# Reshaping a minibinder for a MarR family regulator

The target is a MarR family winged helix-turn-helix transcriptional regulator from Micrococcales.

Target sequence: MNTTDLEALRFVIAHELAESPVTPLQLARHLEISGASTSKLLDRLTASGHLARAPHPHDGRSRIVVATEHAHAQVRERLRGMHERMLEIAHDVPPSARTAAICFLDAMAEQLETEAAPERLTPPAP

Starting binder: MSEFRKIFRETVKEMARNLTILDELFERMEDEDDEEDEEEALEVIELLDYSAMFIASAVKEFLKQ

A model of the two together, with the target as the first chain:
């Protein structure tokens, strides 16, 4: 499994967890490769048991790409070293900084929940 | 459009929840060594990695439009 294959699997898995179905076109755009190269990659990863095709959850006629349990397990193993280092980084961050990051993320999410635009601020009159 | 904003928002909220869980795990691990807590912390890190990748991908796609 080459670096591009690993990146493709990570992309598919990340989108599955976010409940954002992945089409071959989206994958090609992410990897910045041609449609022909994407088709070859999908064929290879399907043959090796890492990917499968599935019906689109909102349109049963459309096909999406999903990662198999085999892919999930292998990607986890391949990335374990990176994830261990990320855990060390997280542990070394002061607790107050983690609290600030949580508050920041919550505030951003709340803004996205409100309508298309944030509440307008009127500039002070001269 | 609105479906994308909803998914994006939920991902950001998931990151905040996972950071909260991680903070609680770190506090528990200071009181006692526990391999299950360390393994759970690694699972939380894995989820944060995927959420971050999704966010980065979504922003990159938005900027290309």
């Amino acid at each position: 499994m080459n670096t591009t294959d690993l990146e493709a699997l990570r992309f598919v898995i990340a989108h599955e967890l976010a409940e954002s179905p992945v089409t071959p076109l989206q994958l090609a755009r992410h990897l910045e490769i041609s449609g022909a190269s994407t088709s070859k990659l999908l064929d290879r990863l399907t043959a090796s048991g890492h990917l499968a095709r599935a019906p689109h959850p909102h349109d049963g006629r459309s096909r999406i790409v999903v990662a198999t349990e085999h892919a999930h397990a292998q990607v986890r193993e391949r990335l374990r070293g990176m994830h261990e280092r990320m855990l060390e980084i997280a542990h070394d961050v002061p607790p107050s900084a983690r609290t600030a990051a949580i508050c920041f993320l919550d505030a951003m999410a709340e803004q996205l929940e409100t309508e298309a635009a944030p509440e307008r601020l009127t500039p002070p009159a001269p | 459009m609105s479906e994308f904003r909803k998914i994006f928002r939920e991902t950001v909220k998931e990151m905040a929840r996972n950071l909260t869980i991680l903070d609680e795990l770190f506090e528990r691990m200071e009181d006692e060594d526990d391999e299950e807590d360390e393994e759970e912390a690694l699972e939380v890190i894995e989820l944060l990695d995927y959420s971050a990748m999704f966010i980065a991908s979504a922003v990159k796609e938005f900027l290309k439009q």

All structures and binding outcomes here are computed predictions, not measurements.

## Round 1: I7V, F26M

In this binder, I7V with F26M leaves predicted binding about the same. Both swaps trim side chains on the binder's first helix. V7 only grazes target A18, which isoleucine rested against, and M26 keeps target A90, H91 and R98 but lets go of L87. Those lost contacts seem dispensable. The starting binder remains the working design.

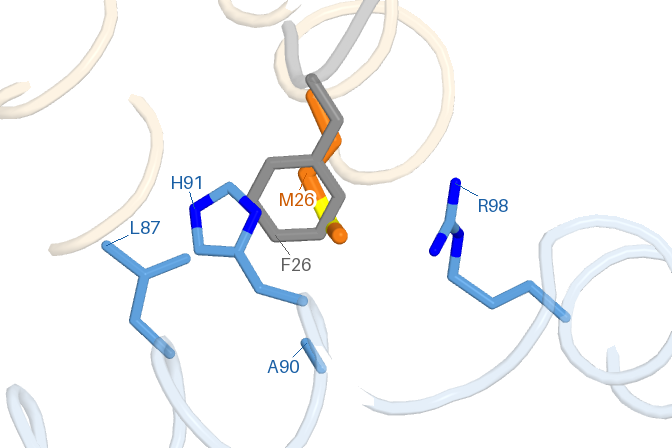
F26M beside target L87, A90, H91 and R98, with the old side chain gray, the new one orange and target residues blue. These views use one predicted model apiece and draw its polar contacts as dashes; the discussion ignores those that don't recur across predictions.

## Round 2: R5Y, F26M, D49A, Y50E

After R5Y, F26M, D49A and Y50E, predicted binding falls sharply, and the swaps are dropped. The model cannot place the binder reliably, so only the old contacts offer clues. R5 hydrogen-bonded to the target backbone, D49 paired with target R10 and H83, and Y50 covered target I13, A14 and L17. F26M was tolerated earlier, which points toward the others without singling one out.

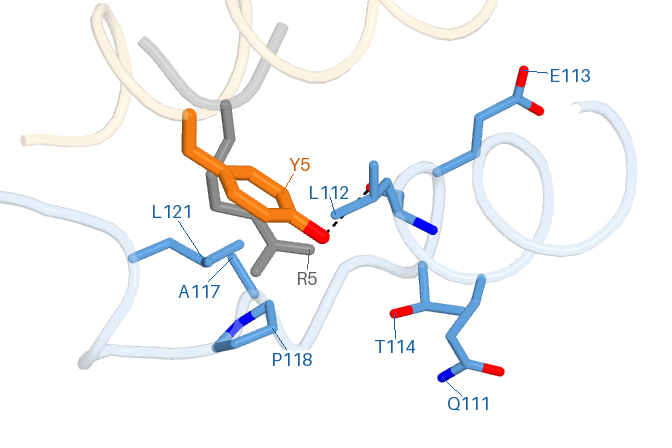
R5Y with the target stretch Q111 to T114 and nearby A117, P118 and L121.

## Round 3: K13R, E39R, L42E, E46K

Against the working design, K13R, E39R, L42E and E46K together are predicted to bind far more weakly, with no trustworthy pose. Binder E39 and E46 formed salt bridges with target R80 and R76, so positive replacements plausibly turn attraction into repulsion. L42E also puts an acid where leucine met target E84 and L87. K13R, beside target A109, keeps its charge. None is kept.

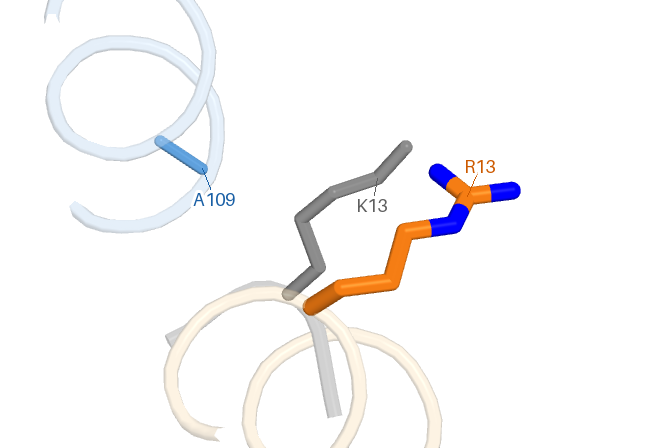
K13R near target A109, with the variant laid onto the earlier pose.

## Round 4: R9D, E39R, E46K, S57N

For R9D, E39R, E46K and S57N, predicted binding is far lower, and again the pose is unresolved. The same charge reversals face target R80 and R76, while R9D puts an acid where arginine paired with target E113. Binder S57 had only brushed the target. Mismatched charge is a likely cause, and the working design stands.

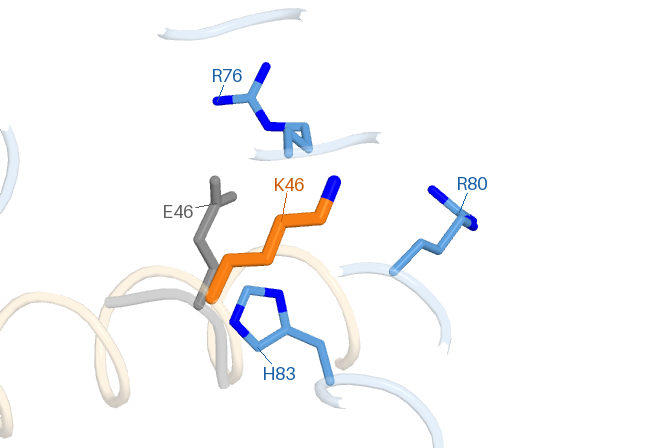
E46K among target R76, R80 and H83, overlaid on the earlier pose.

## Round 5: V12W, E39W

The predicted verdict on V12W with E39W is little change, so neither is adopted. Valine at binder position 12 touched target L105 and A109; tryptophan also reaches F104, M108 and L112. Meanwhile W39 gives up the salt bridge with target R80. A gain may be cancelling a loss, or both effects may be small.

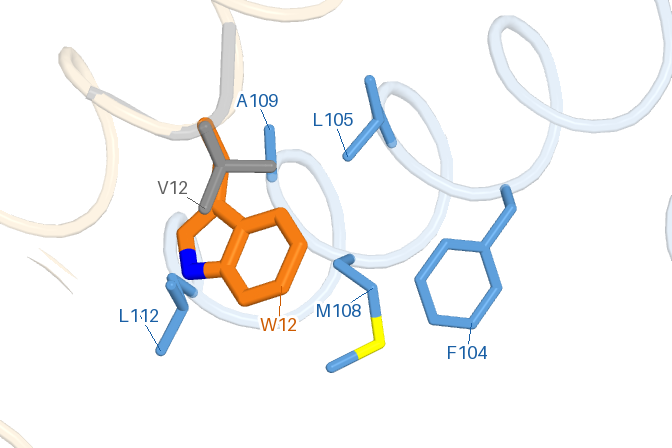
V12W with target F104, L105, M108, A109 and L112.

## Round 6: F26L, E30D

In this binder, F26L with E30D is predicted to strengthen binding, and both enter the working design. L26 sits against target A90, H91 and R98, much as methionine did. D30 hydrogen-bonds to target H91, whereas the longer glutamate had no lasting contact. That bond is an appealing explanation, though the paired swaps cannot be credited separately.

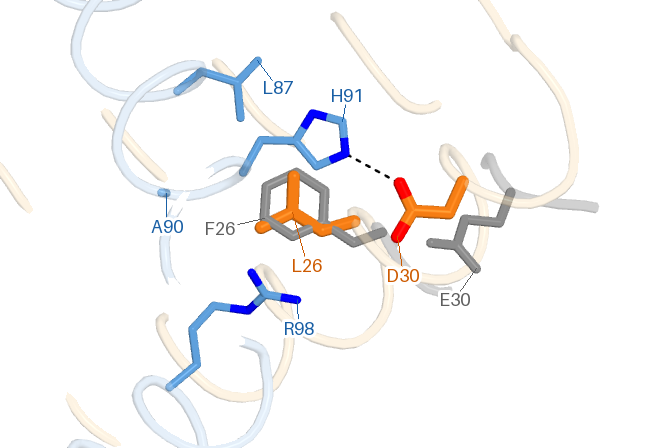
F26L and E30D near target L87, A90, H91 and R98.

## Round 7: E46W

Binding after E46W is predicted to weaken, so the glutamate stays. On the binder's second helix, tryptophan still lies against target R76 and H83 and adds L17, but it cannot form a salt bridge. Binder E43 picks up R76 instead, apparently without making up the difference. This lone swap suggests that negative charge matters more than bulk at position 46.

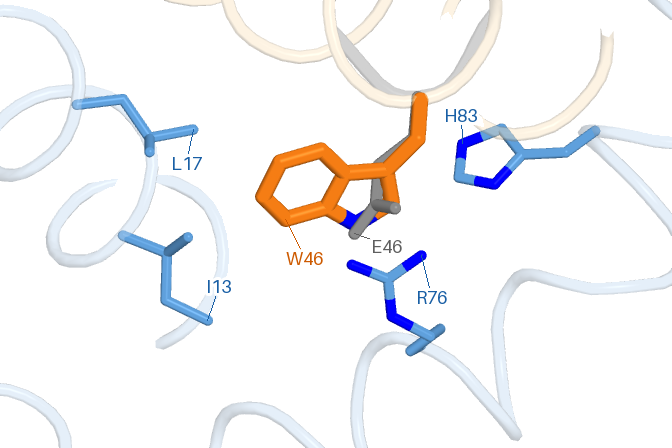
E46W among target I13, L17, R76 and H83.

## Round 8: R5H, T20Y, L42F, K64Q

R5H, T20Y, L42F and K64Q together come out weaker than the working design in the prediction, and are set aside. H5 loses arginine's hydrogen bond to the backbone of target E115. F42 trades target L87 for R80, and binder E39's salt bridge with R80 disappears. These losses may outweigh Y20's new packing on target I102 and the removal of lysine's like charge near target R29.

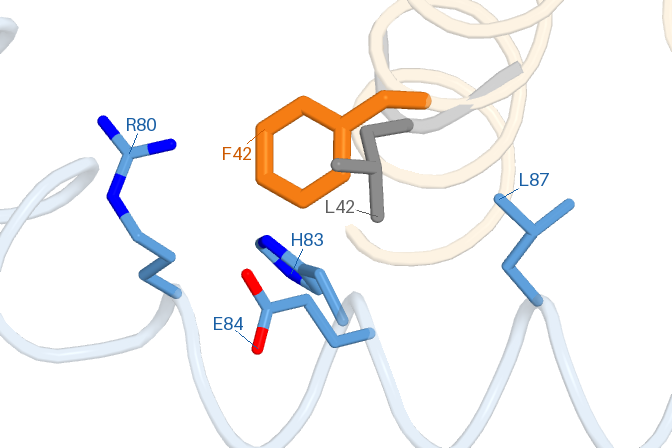
L42F with target R80, H83, E84 and L87.

## Round 9: V12F

For V12F, predicted binding is higher, and the swap is carried forward. Phenylalanine keeps valine's contacts with target L105 and A109 and extends to M108 and L112, although binder F8 loses touch with L112. The ring probably buries a hydrophobic patch that valine was too small to cover. Tryptophan reached this patch too, but its effect was entangled with E39W.

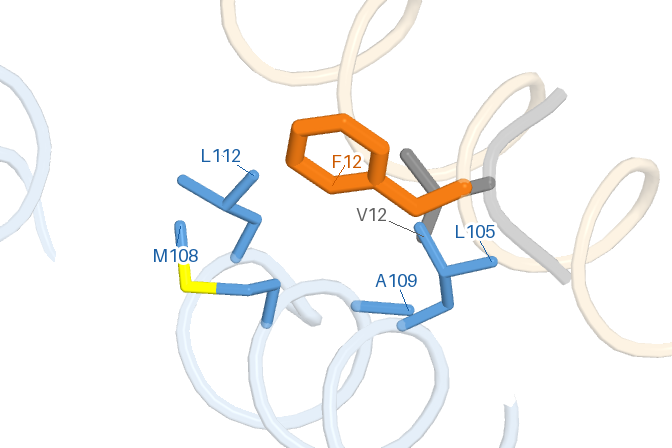
V12F against target L105, M108, A109 and L112.

## Round 10: R5K, D23V, E46K, M53L

The verdict on R5K, D23V, E46K and M53L is a steep predicted loss, with no dependable pose, and all are discarded. D23V removes the acid that paired with target R98, and E46K again confronts target R76 with positive charge. The milder-looking swaps alter R5, beside target L112, and M53, which rested on target R10, F11 and A14. E46K is a recurring suspect but is not isolated.

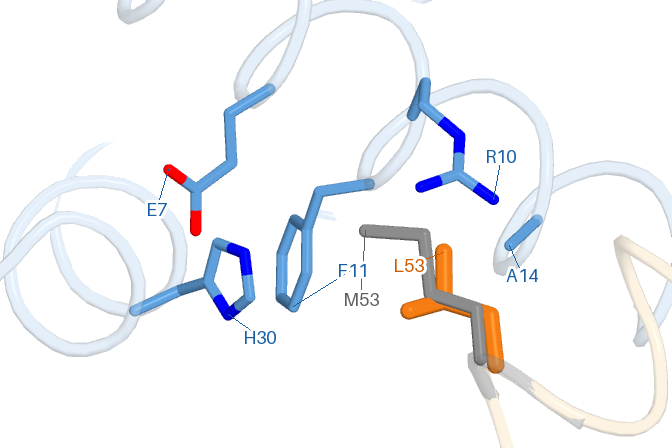
M53L near target E7, R10, F11, A14 and H30, laid onto the earlier pose.

## Round 11: L19Q, D49N

In this binder, L19Q with D49N is predicted to cut binding severely, leaving the pose uncertain. Glutamine brings a polar group to where leucine met the nonpolar target A101 and I102. Asparagine resembles aspartate in shape but lacks the charge for a salt bridge with target R10. Either could be costly, and neither is kept.

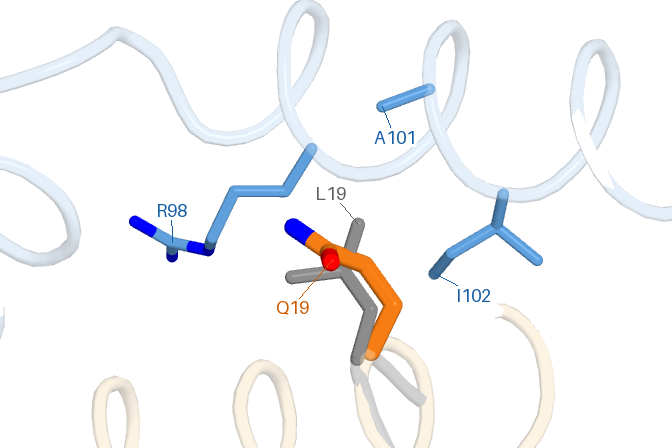
L19Q near target R98, A101 and I102, overlaid on the earlier pose.

## Round 12: R5E, L19R, L22K, F62L

After R5E, L19R, L22K and F62L, predicted binding drops heavily and no convincing pose emerges. L19R and L22K introduce charges near target I102 and L87, respectively, where they may be hard to bury. R5E puts an acid near target E113 and E115. Binder F62 had no consistent target contact. The working design is retained.

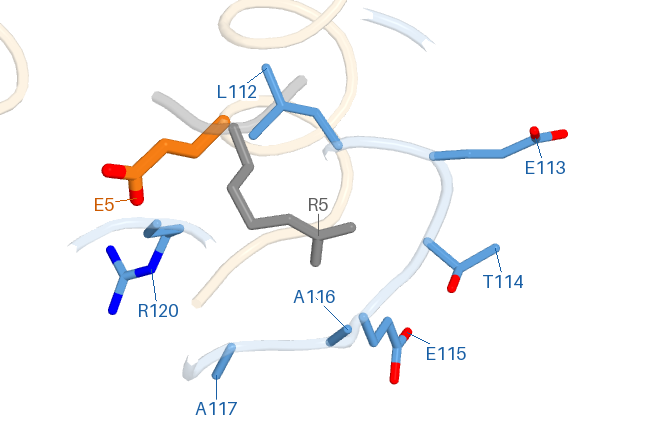
R5E beside the target stretch L112 to A117 and R120, laid onto the earlier pose.

## Round 13: R9S, Y50D

R9S with Y50D is predicted to be roughly equivalent to the working design, which stays in place. S9 hydrogen-bonds to target E113 and the backbone of A109, though it loses L112. D50 keeps target A14 and L17 but gives up R10 and I13. Tyrosine therefore looks replaceable in this setting, which cautions against blaming Y50E alone for round 2.

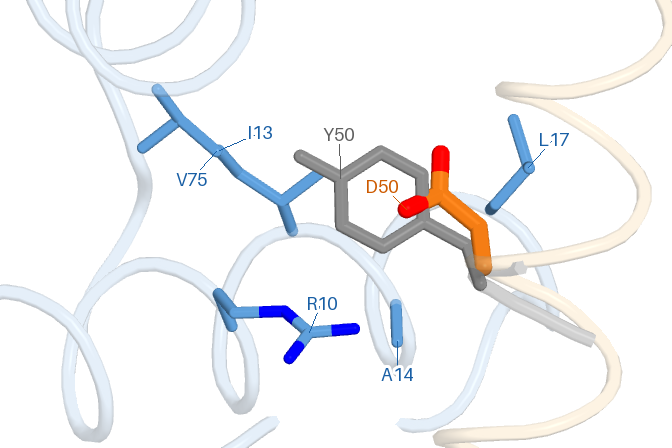
Y50D with target R10, I13, A14, L17 and V75.

## Round 14: R9S, K13R, D23S, F54Y

For R9S, K13R, D23S and F54Y, predicted binding is higher, and all join the working design. Lysine at position 13 simply lay against target A109; arginine adds salt bridges to target D106 and E113 and a hydrogen bond to the D106 backbone. S23 holds target R98 by a hydrogen bond in place of a salt bridge. S9 and Y54 keep their predecessors' packing partners. R13's network is the likeliest contributor, though it is not tested alone.

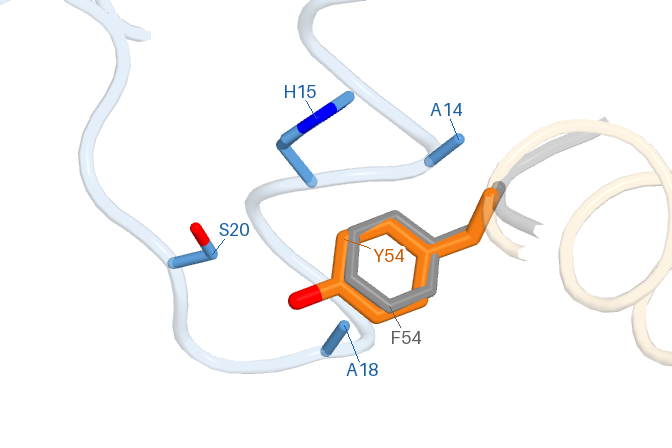
F54Y beside target A14, H15, A18 and S20.

## Round 15: M15I

The predicted verdict on M15I is essentially no change, and methionine stays. On the binder's first helix, isoleucine settles against target L105, which methionine only skimmed. Binder F12 and A16 already cover that residue, so further contact may add little.

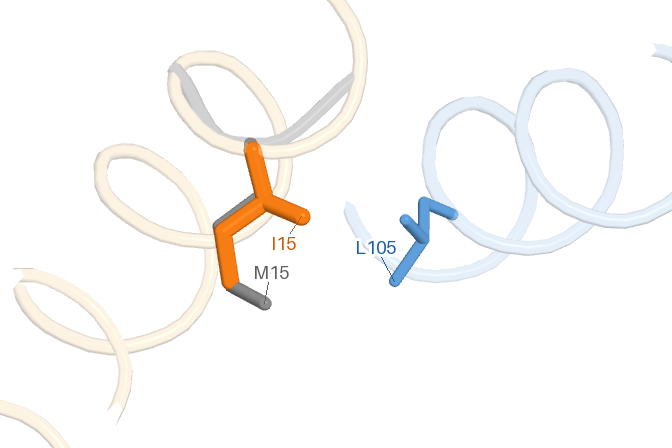
M15I next to target L105.

## Round 16: M1Y, L26S

In this binder, M1Y with L26S is predicted to reduce binding, and both are dropped. Position 1 has no stable target contact either way. S26 hydrogen-bonds to target H91 but gives up leucine's packing on A90, H91 and R98. Since phenylalanine, methionine and leucine all cover those residues, the likely lesson is that position 26 needs nonpolar bulk.

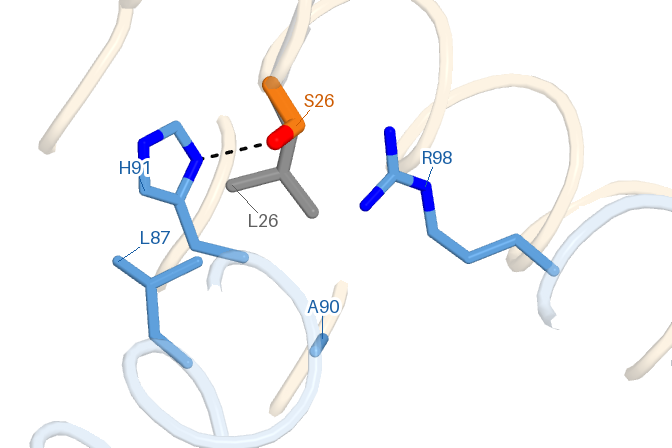
L26S among target L87, A90, H91 and R98.

## Round 17: R5H, S9N, R13Y, L19M

Binding after R5H, S9N, R13Y and L19M is predicted to be much weaker, so none is adopted. Y13 still touches target A109 but loses arginine's bonds to D106 and E113. H5 and N9 both loosen their contact with target L112, although N9 gains a backbone hydrogen bond to A109. M19 keeps target I102 and adds A101. The dismantled charge network is the leading suspect.

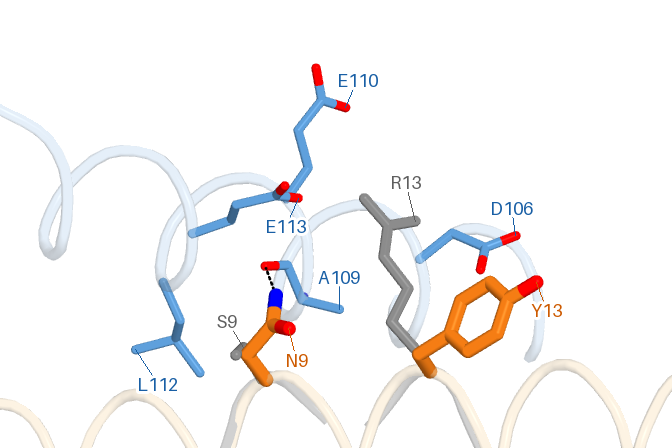
R13Y and S9N with target D106, A109, E110, L112 and E113.

## Round 18: L47K

L47K is predicted to bind about as well as the working design, and is not taken up. Leucine barely reached target L17, and lysine makes no persistent contact. This second-helix position seems peripheral enough to accept a charge.

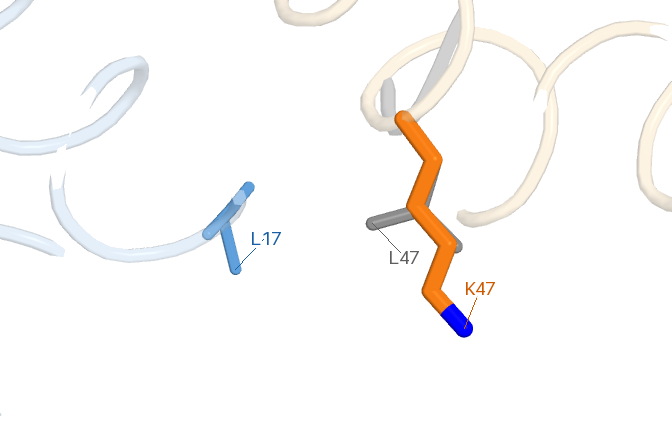
L47K near target L17.

## What the target wants from a binder

The best design comes from round 14 and is predicted to bind far better than the start, with a confidently modelled interface. It carries R9S, V12F, K13R, D23S, F26L, E30D and F54Y.

Final binder: MSEFRKIFSETFREMARNLTILSELLERMDDEDDEEDEEEALEVIELLDYSAMYIASAVKEFLKQ

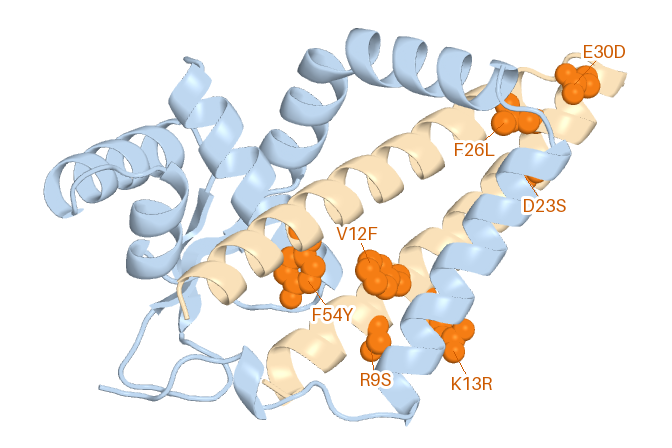
The final complex, with the target pale blue, the binder pale orange and side chains that differ from the start as orange spheres.

Along the binder's first helix, the predictions favor nonpolar packing flanked by polar partners. Phenylalanine at 12, covering target L105, M108, A109 and L112, is the one gain traced to a single swap. Leucine suits position 19 against target I102, and a sizeable nonpolar residue suits 26 against target A90, H91 and R98. Arginine at 13 for target D106 and E113, serine at 23 for R98 and aspartate at 30 for H91 are supported only in combinations.

Along the second helix, the predictions favor acids facing the target's arginines: most clearly binder E46 with R76, probably D49 with R10, and less certainly E39 with R80. Binder A41, L42 and I45 gather around target L87, while Y50, M53 and Y54 cover the target's first helix. Positions 15, 47 and 50 look more forgiving.

The predictions argue against removing the charge at 46 and against a small polar residue at 26. From combined swaps, they also discourage positive charge at 39, neutralizing 49, polar or charged residues at 19, and replacing R5 or R13. Extra bulk is favored where it covers nonpolar target surface without costing a salt bridge.